Interviewer: A helix tyrosine sits among the hydrophobic side chains of this site on S-protein homolog 1-like, from Chenopodium quinoa, and our binder is a nanobody.

The target sequence: MGWSFLPGQYSVEVVNGLATMDILDIHCKKSGFKSKDLEISHIPGNGNYSWTFNTSIVKSMSYECNLTWPNHGHLSFTAFEDNKIFVDDYCGGRHCSWKATDSGIYLYNIKHRNFTFVTTWYKYLYTEVSCKLGNYY

The starting nanobody: QVQLVESGGGLVQPGGSLRLSCVASGFTSNIFSDNWFRQAPGKEREFVAGVTSGNGRTYYADSVKGRFTVSRDDAKNTVYLQMNSLKPEDTGVYYCKRSGLTPSERLWGQGTQVTVSS

This is the structural model for those sequences.
Amino acid sequence: MGWSFLPGQYSVEVVNGLATMDILDIHCKKSGFKSKDLEISHIPGNGNYSWTFNTSIVKSMSYECNLTWPNHGHLSFTAFEDNKIFVDDYCGGRHCSWKATDSGIYLYNIKHRNFTFVTTWYKYLYTEVSCKLGNYY
Amino acid sequence: QVQLVESGGGLVQPGGSLRLSCVASGFTSNIFSDNWFRQAPGKEREFVAGVTSGNGRTYYADSVKGRFTVSRDDAKNTVYLQMNSLKPEDTGVYYCKRSGLTPSERLWGQGTQVTVSS
């Protein structure tokens, strides 16, 4: 990679913006050097889940997260990468904000002051309540 | 379902030009980077050039700056590498790779051979 990178303190937040106000489950893991499991947490409607960490030029790391929207679906995303593209172009700063919505998850770009769509939910083929062969996605 | 298909490689004399294309299909994210890598025989793959989806920022390895131009056609979901002033050391297999913020499939194209020789 030919990009330059500035180490320092960063934060990530994931906002539950579901119109339904359903609780989301989030499970994030730090990957790379000295990996760490942040364990499952719950994000109430209009709530958030956030953490602060430091990066360095000699340690490669990322945070990989899964969101589960009970009875609807799940999605996975790279919440942070310690490289110039993520920090400068995708996040646009040091405080990266993600927003989960009914349509999927978005990343706020601080420099552009807008949200960019990242991925949609992988929806279940049928509901557990009915225990029937239902609609597929 | 997701797919990257490269084309445009070939044999060219020193000082010549080639344009590589990489067509992406099946991807739904609006945030990603499309990158070109190359691999000479007996060497590891090395980064050549890349372009981001949002602001269209481009990045180049020092060895190709001023000679190569990467660009993207969003309507065709295609990334291009325009290679000018080619040198024998540019010889290798050129690969396209999309990097994004979902658990990436480690998706590389099959590669396209570029040979620069007199």

Numbering runs sequentially along each chain. How should we read the results?

Designer: Every structure and binding effect here is a model's prediction, and none is an experimental observation. Each variant is compared with the current lead, initially the starting nanobody.

Interviewer: Take the nanobody swaps N35G and P103A together. N35 in CDR1 has no steady target contact, while P103 in CDR3 rests on target S76.

Designer: The pair ranks lower, and the model cannot place it confidently. Both swaps may add backbone flexibility, but their effects can't be separated.

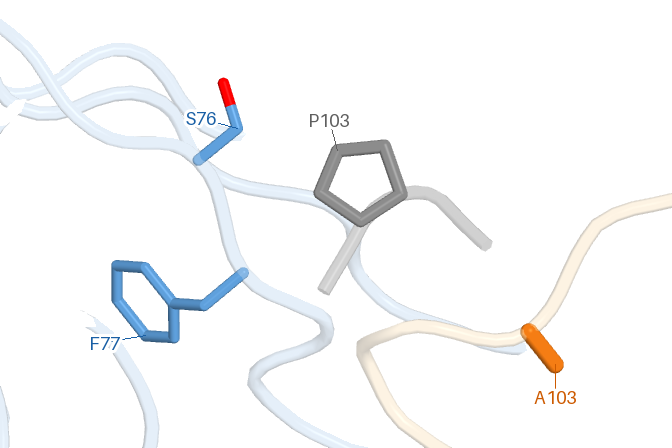
P103A near target S76 and F77, overlaid on the earlier pose, with the old side chain gray, the new one orange and target residues blue. Only one of the repeated predictions is pictured each time, with dashes for its possible hydrogen bonds; the text goes by what most predictions agree on, which may be fewer bonds.

Interviewer: What about N55D in CDR2, where the asparagine just grazes target D89?

Designer: The predicted effect is positive, making this the current lead. D55 lies against target H112 and hydrogen-bonds to it, which may outweigh having D89's like charge nearby.

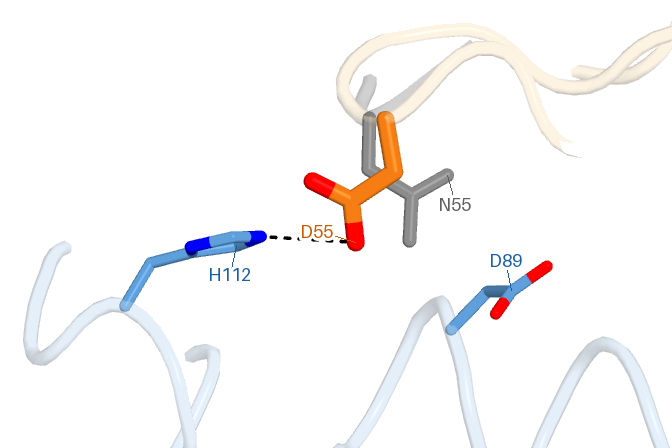
N55D with target D89 and H112.

Interviewer: S33 in CDR1 hydrogen-bonds through its backbone to target Y90. How does S33D fare?

Designer: Predicted affinity decreases sharply, with no reliable pose. Aspartate has the same backbone, so the trouble is probably fitting a larger, charged group there.

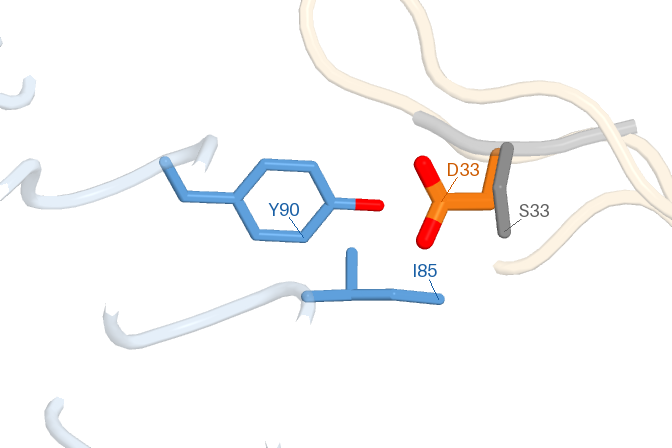
S33D overlaid on the earlier pose, with target I85 and Y90.

Interviewer: And T28I? That CDR1 threonine only brushes target F117.

Designer: It ranks far higher and becomes the current lead. I28 nestles against target F117, T119 and T120. Trading a hydroxyl for a longer hydrocarbon branch likely buries more of this surface.

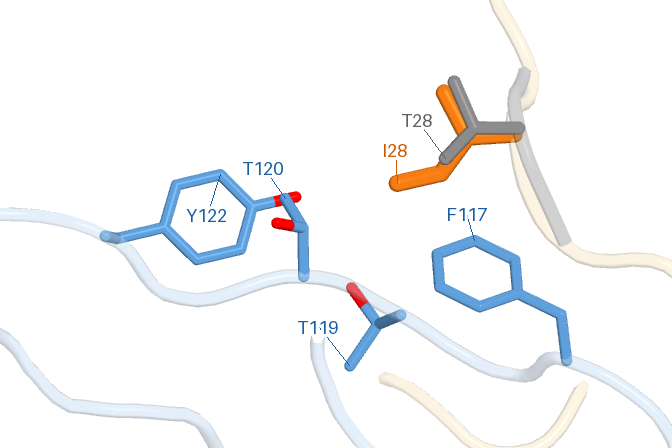
T28I with target F117, T119, T120 and Y122.

Interviewer: Consider L101R with T102K in CDR3. L101 shares a backbone hydrogen bond with target T78 and presses against T78, F86, Y90 and W98. T102 contacts target T119.

Designer: Together they are predicted to destabilize the complex severely, and no dependable pose emerges. Burying arginine among aromatic rings could be costly, though the lysine may contribute too.

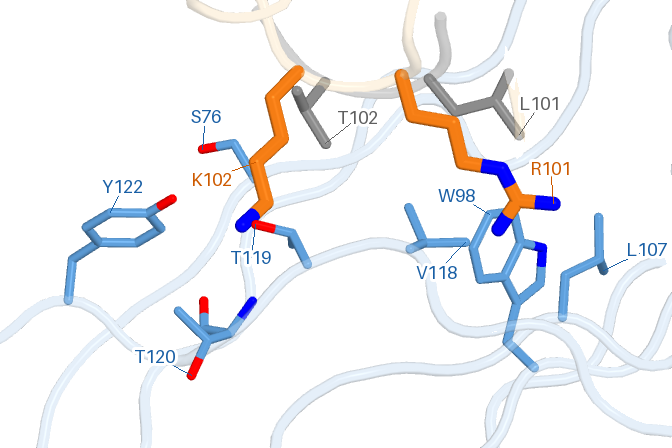
L101R and T102K overlaid on the earlier pose, with target S76, W98, L107, V118 and T119.

Interviewer: Y59 in CDR2 leans on target I85. What does Y59V do?

Designer: The predicted effect is strongly negative, and the binding mode becomes uncertain. Valine is hydrophobic, but probably too short to cover I85 as the ring does.

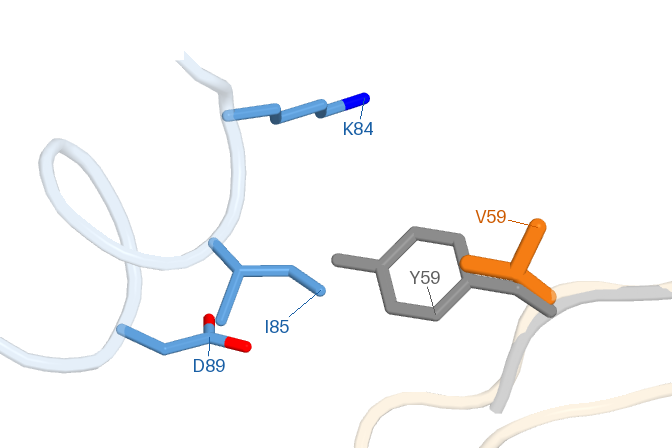
Y59V overlaid on the earlier pose, with target K84, I85 and D89.

Interviewer: R57, also in CDR2, forms salt bridges with target D88 and D89 and lies against D89, though positively charged target K111 is close. What about R57Q?

Designer: It ranks far lower, without a trustworthy pose. Glutamine cannot form salt bridges, and losing them apparently costs more than easing any repulsion from K111 gains.

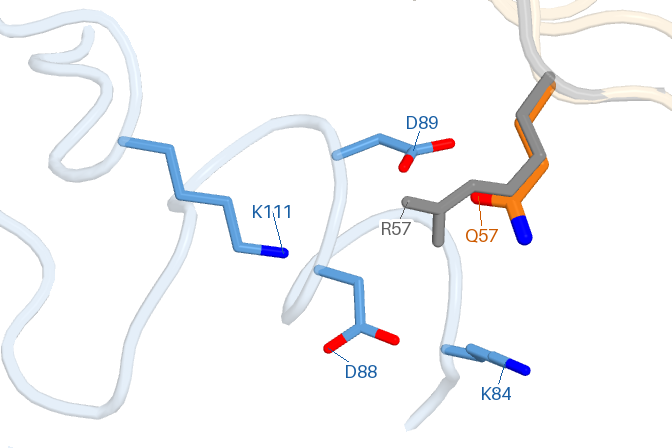
R57Q overlaid on the earlier pose, with target K84, D88, D89 and K111.

Interviewer: How about I28V with S29M in CDR1? I28 contacts target F117, T119 and T120, while S29 touches target V118 and hydrogen-bonds to its backbone.

Designer: That is predicted to be highly deleterious, and the model settles on no clear placement. Valine shortens the hydrophobic reach and methionine removes a hydroxyl, so either could be responsible.

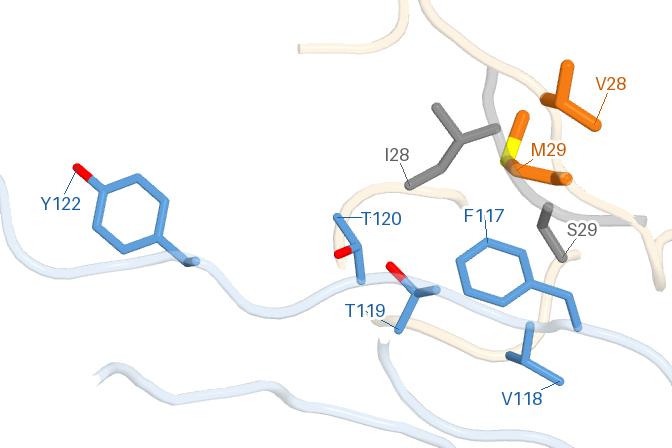
I28V and S29M with target F117, V118, T119 and T120.

Interviewer: I31 in CDR1 sits against target Y90 and V118. What happens with its isomer, in I31L?

Designer: Predicted affinity decreases. L31 keeps both neighbors and also reaches target L107 and T116, so the contacts don't explain the drop. Isoleucine's branching may simply suit the loop better.

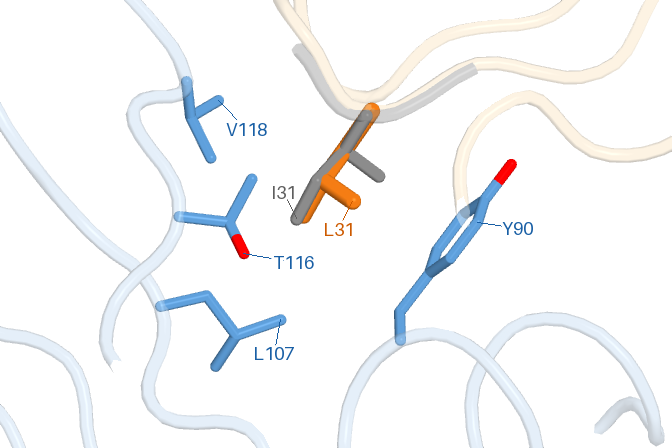
I31L with target Y90, L107, T116 and V118.

Interviewer: Now Y59N with L101Y. Y59 covers target I85, and L101 lies among target F86, Y90 and W98, with its backbone bonded to T78.

Designer: The combination ranks much lower and yields no convincing pose. Asparagine may leave I85 exposed and tyrosine may crowd the aromatic patch, but this variant isolates neither.

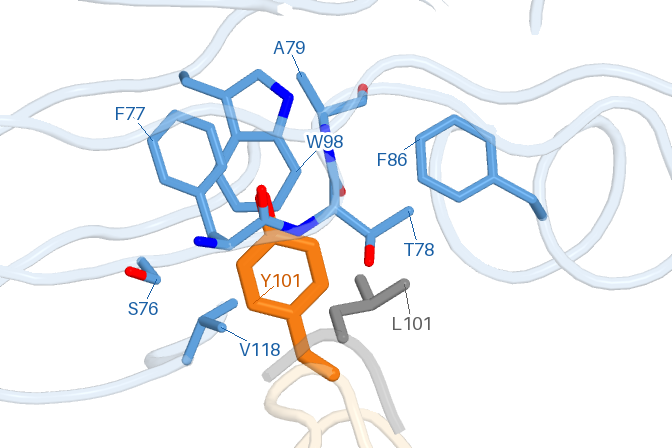
L101Y overlaid on the earlier pose, with target T78, F86, W98 and V118.

Interviewer: In CDR3, T102 touches target T119, and R106 hydrogen-bonds to target T78. What of T102V with R106N?

Designer: Predicted affinity decreases steeply, and the arrangement is unresolved. Valine lacks threonine's hydroxyl, while asparagine lacks arginine's reach and charge. Either loss might matter.

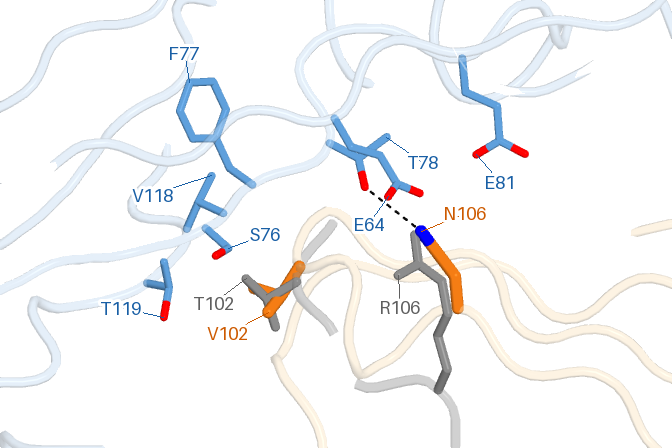
T102V and R106N with target E64, T78, E81 and T119.

Interviewer: D55 in CDR2 contacts and hydrogen-bonds to target H112, near the like charge of D89. And D55F?

Designer: It is predicted to be roughly neutral, so the current lead keeps D55. F55 still touches H112, without the hydrogen bond or the repulsion. Those changes may cancel, and the position seems tolerant.

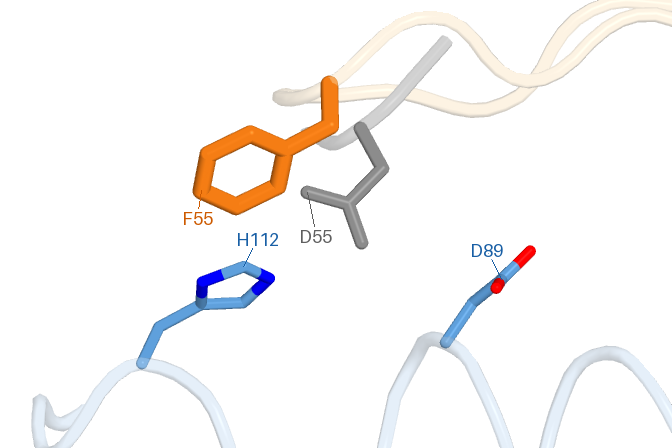
D55F with target D89 and H112.

Interviewer: N30 in CDR1 makes a backbone-to-backbone hydrogen bond with target F117. How does N30Y do?

Designer: The model predicts a large negative effect and offers no firm pose. A backbone contact doesn't explain that, though asparagine may favor a loop shape that tyrosine disrupts.

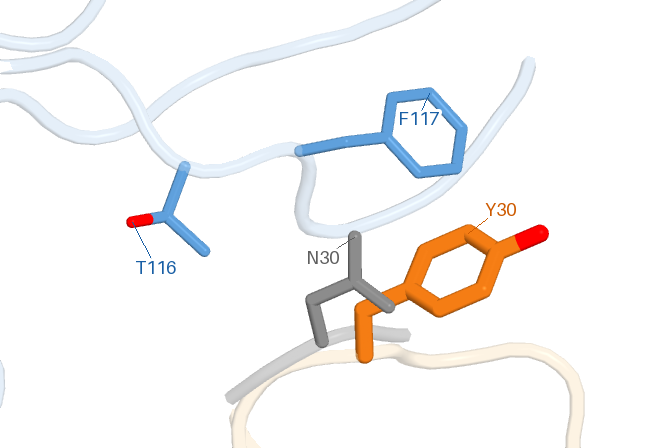
N30Y with target T116 and F117.

Interviewer: What about L101Y alone, replacing the leucine that meets target T78, F86, Y90 and W98?

Designer: It is predicted to destabilize the complex greatly, again with uncertain placement. This swap alone could account for the result with Y59N. Given the arginine variant too, the patch seems to prefer something compact and nonpolar.

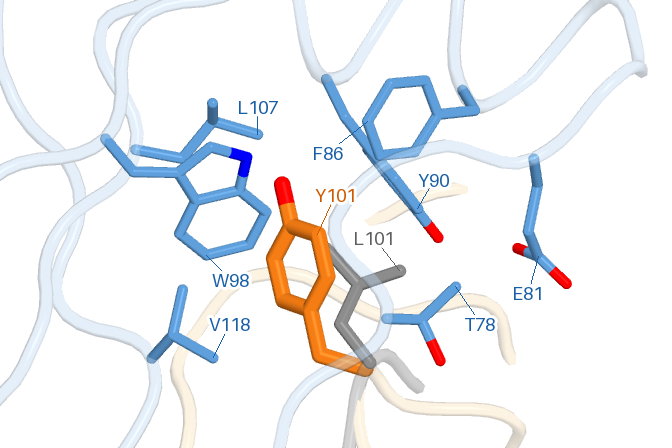
L101Y overlaid on the earlier pose, with target T78, F86, Y90 and W98.

Interviewer: S53 in CDR2 has no lasting contact with the target. What does S53D bring?

Designer: It ranks far lower, and no pose is credible. There is no lost contact to blame. Perhaps the added charge or bulk disturbs the loop.

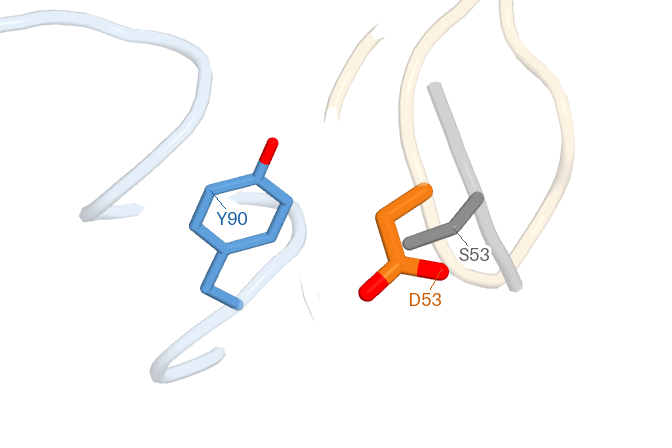
S53D overlaid on the earlier pose, with target Y90.

Interviewer: And S29A, at the serine that touches target V118 and hydrogen-bonds to its backbone?

Designer: The swap is predicted to be severely deleterious, leaving the pose in doubt. Alanine removes only the hydroxyl, which suggests that hydrogen bond matters. Methionine lacks it as well.

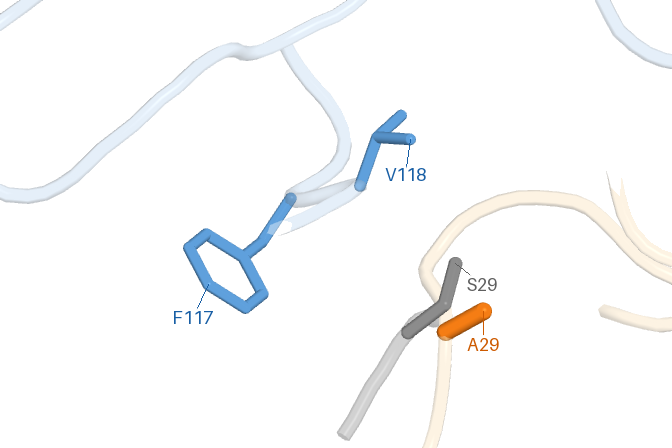
S29A overlaid on the earlier pose, with target F117 and V118.

Interviewer: Take T52F with S53T in CDR2. T52 rests against target I85, and S53 has no steady partner.

Designer: Predicted affinity decreases greatly, and the complex can't be modelled with confidence. The ring may be too bulky, or position 53 may resist anything larger than serine, consistent with S53D.

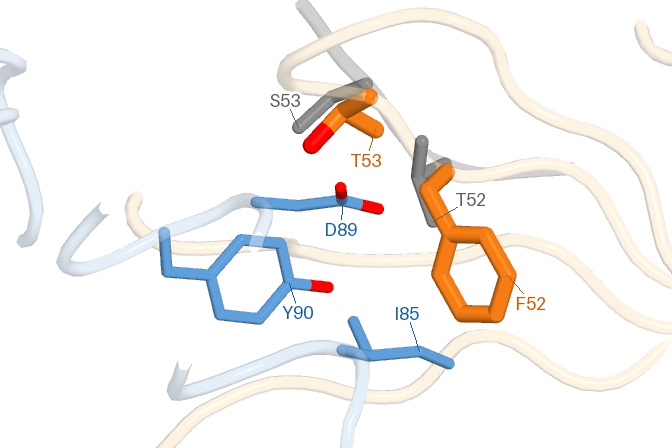
T52F and S53T overlaid on the earlier pose, with target I85, D89 and Y90.

Interviewer: And T52L with D55S? T52 touches target I85, while D55 contacts and hydrogen-bonds to target H112, close to D89.

Designer: The pair is predicted to be beneficial and becomes the current lead. L52 contacts both I85 and D89, S55 has no steady target contact, and nanobody R57 is no longer close to target K111. Better packing or less repulsion could explain the gain, so neither swap gets sole credit.

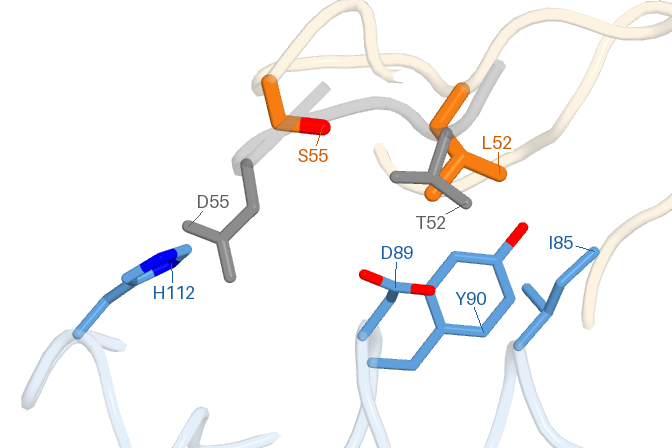
T52L and D55S with target I85, D89, Y90 and H112.

Interviewer: Which design comes out best overall?

Designer: That one, carrying T28I, T52L and N55S relative to the start. It ranks far higher than the starting nanobody, and its predicted interface is moderately confident.

Its sequence: QVQLVESGGGLVQPGGSLRLSCVASGFISNIFSDNWFRQAPGKEREFVAGVLSGSGRTYYADSVKGRFTVSRDDAKNTVYLQMNSLKPEDTGVYYCKRSGLTPSERLWGQGTQVTVSS

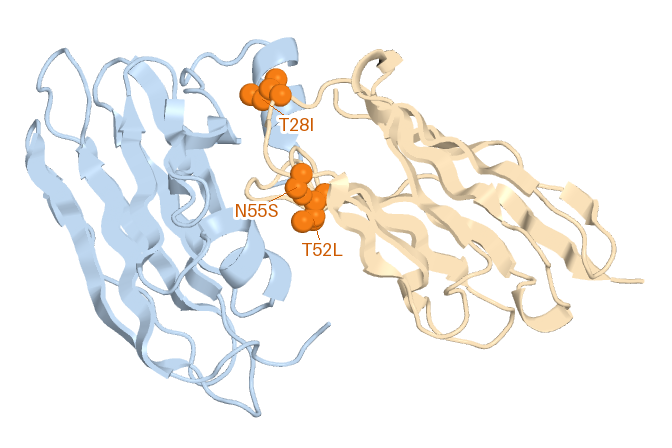
The whole final complex, with the target pale blue, the nanobody pale orange and side chains that differ from the start as orange spheres.

Interviewer: So what does this target want from a binder?

Designer: Along target F117 to T120, the predictions favor isoleucine at nanobody position 28, a hydroxyl at 29 for V118's backbone, and asparagine at 30. Around target Y90, they favor I31 and a small S33, with the backbones of F32 and S33 supplying hydrogen bonds. L101 suits the aromatic patch of target F86, Y90 and W98.

At the target's helical face, they favor Y59 over I85 and a positive R57 against D89. L52 fits there too, at least alongside S55, and position 55 accepts varied side chains. In CDR3, T102 meets target V118 and T119, P103 meets S76, and R106 forms a salt bridge with E64, although none of these is varied alone.

The predictions argue against aspartate at 33 or 53, tyrosine at 30 or 101, leucine at 31, shrinking Y59, and removing either S29's hydroxyl or R57's charge.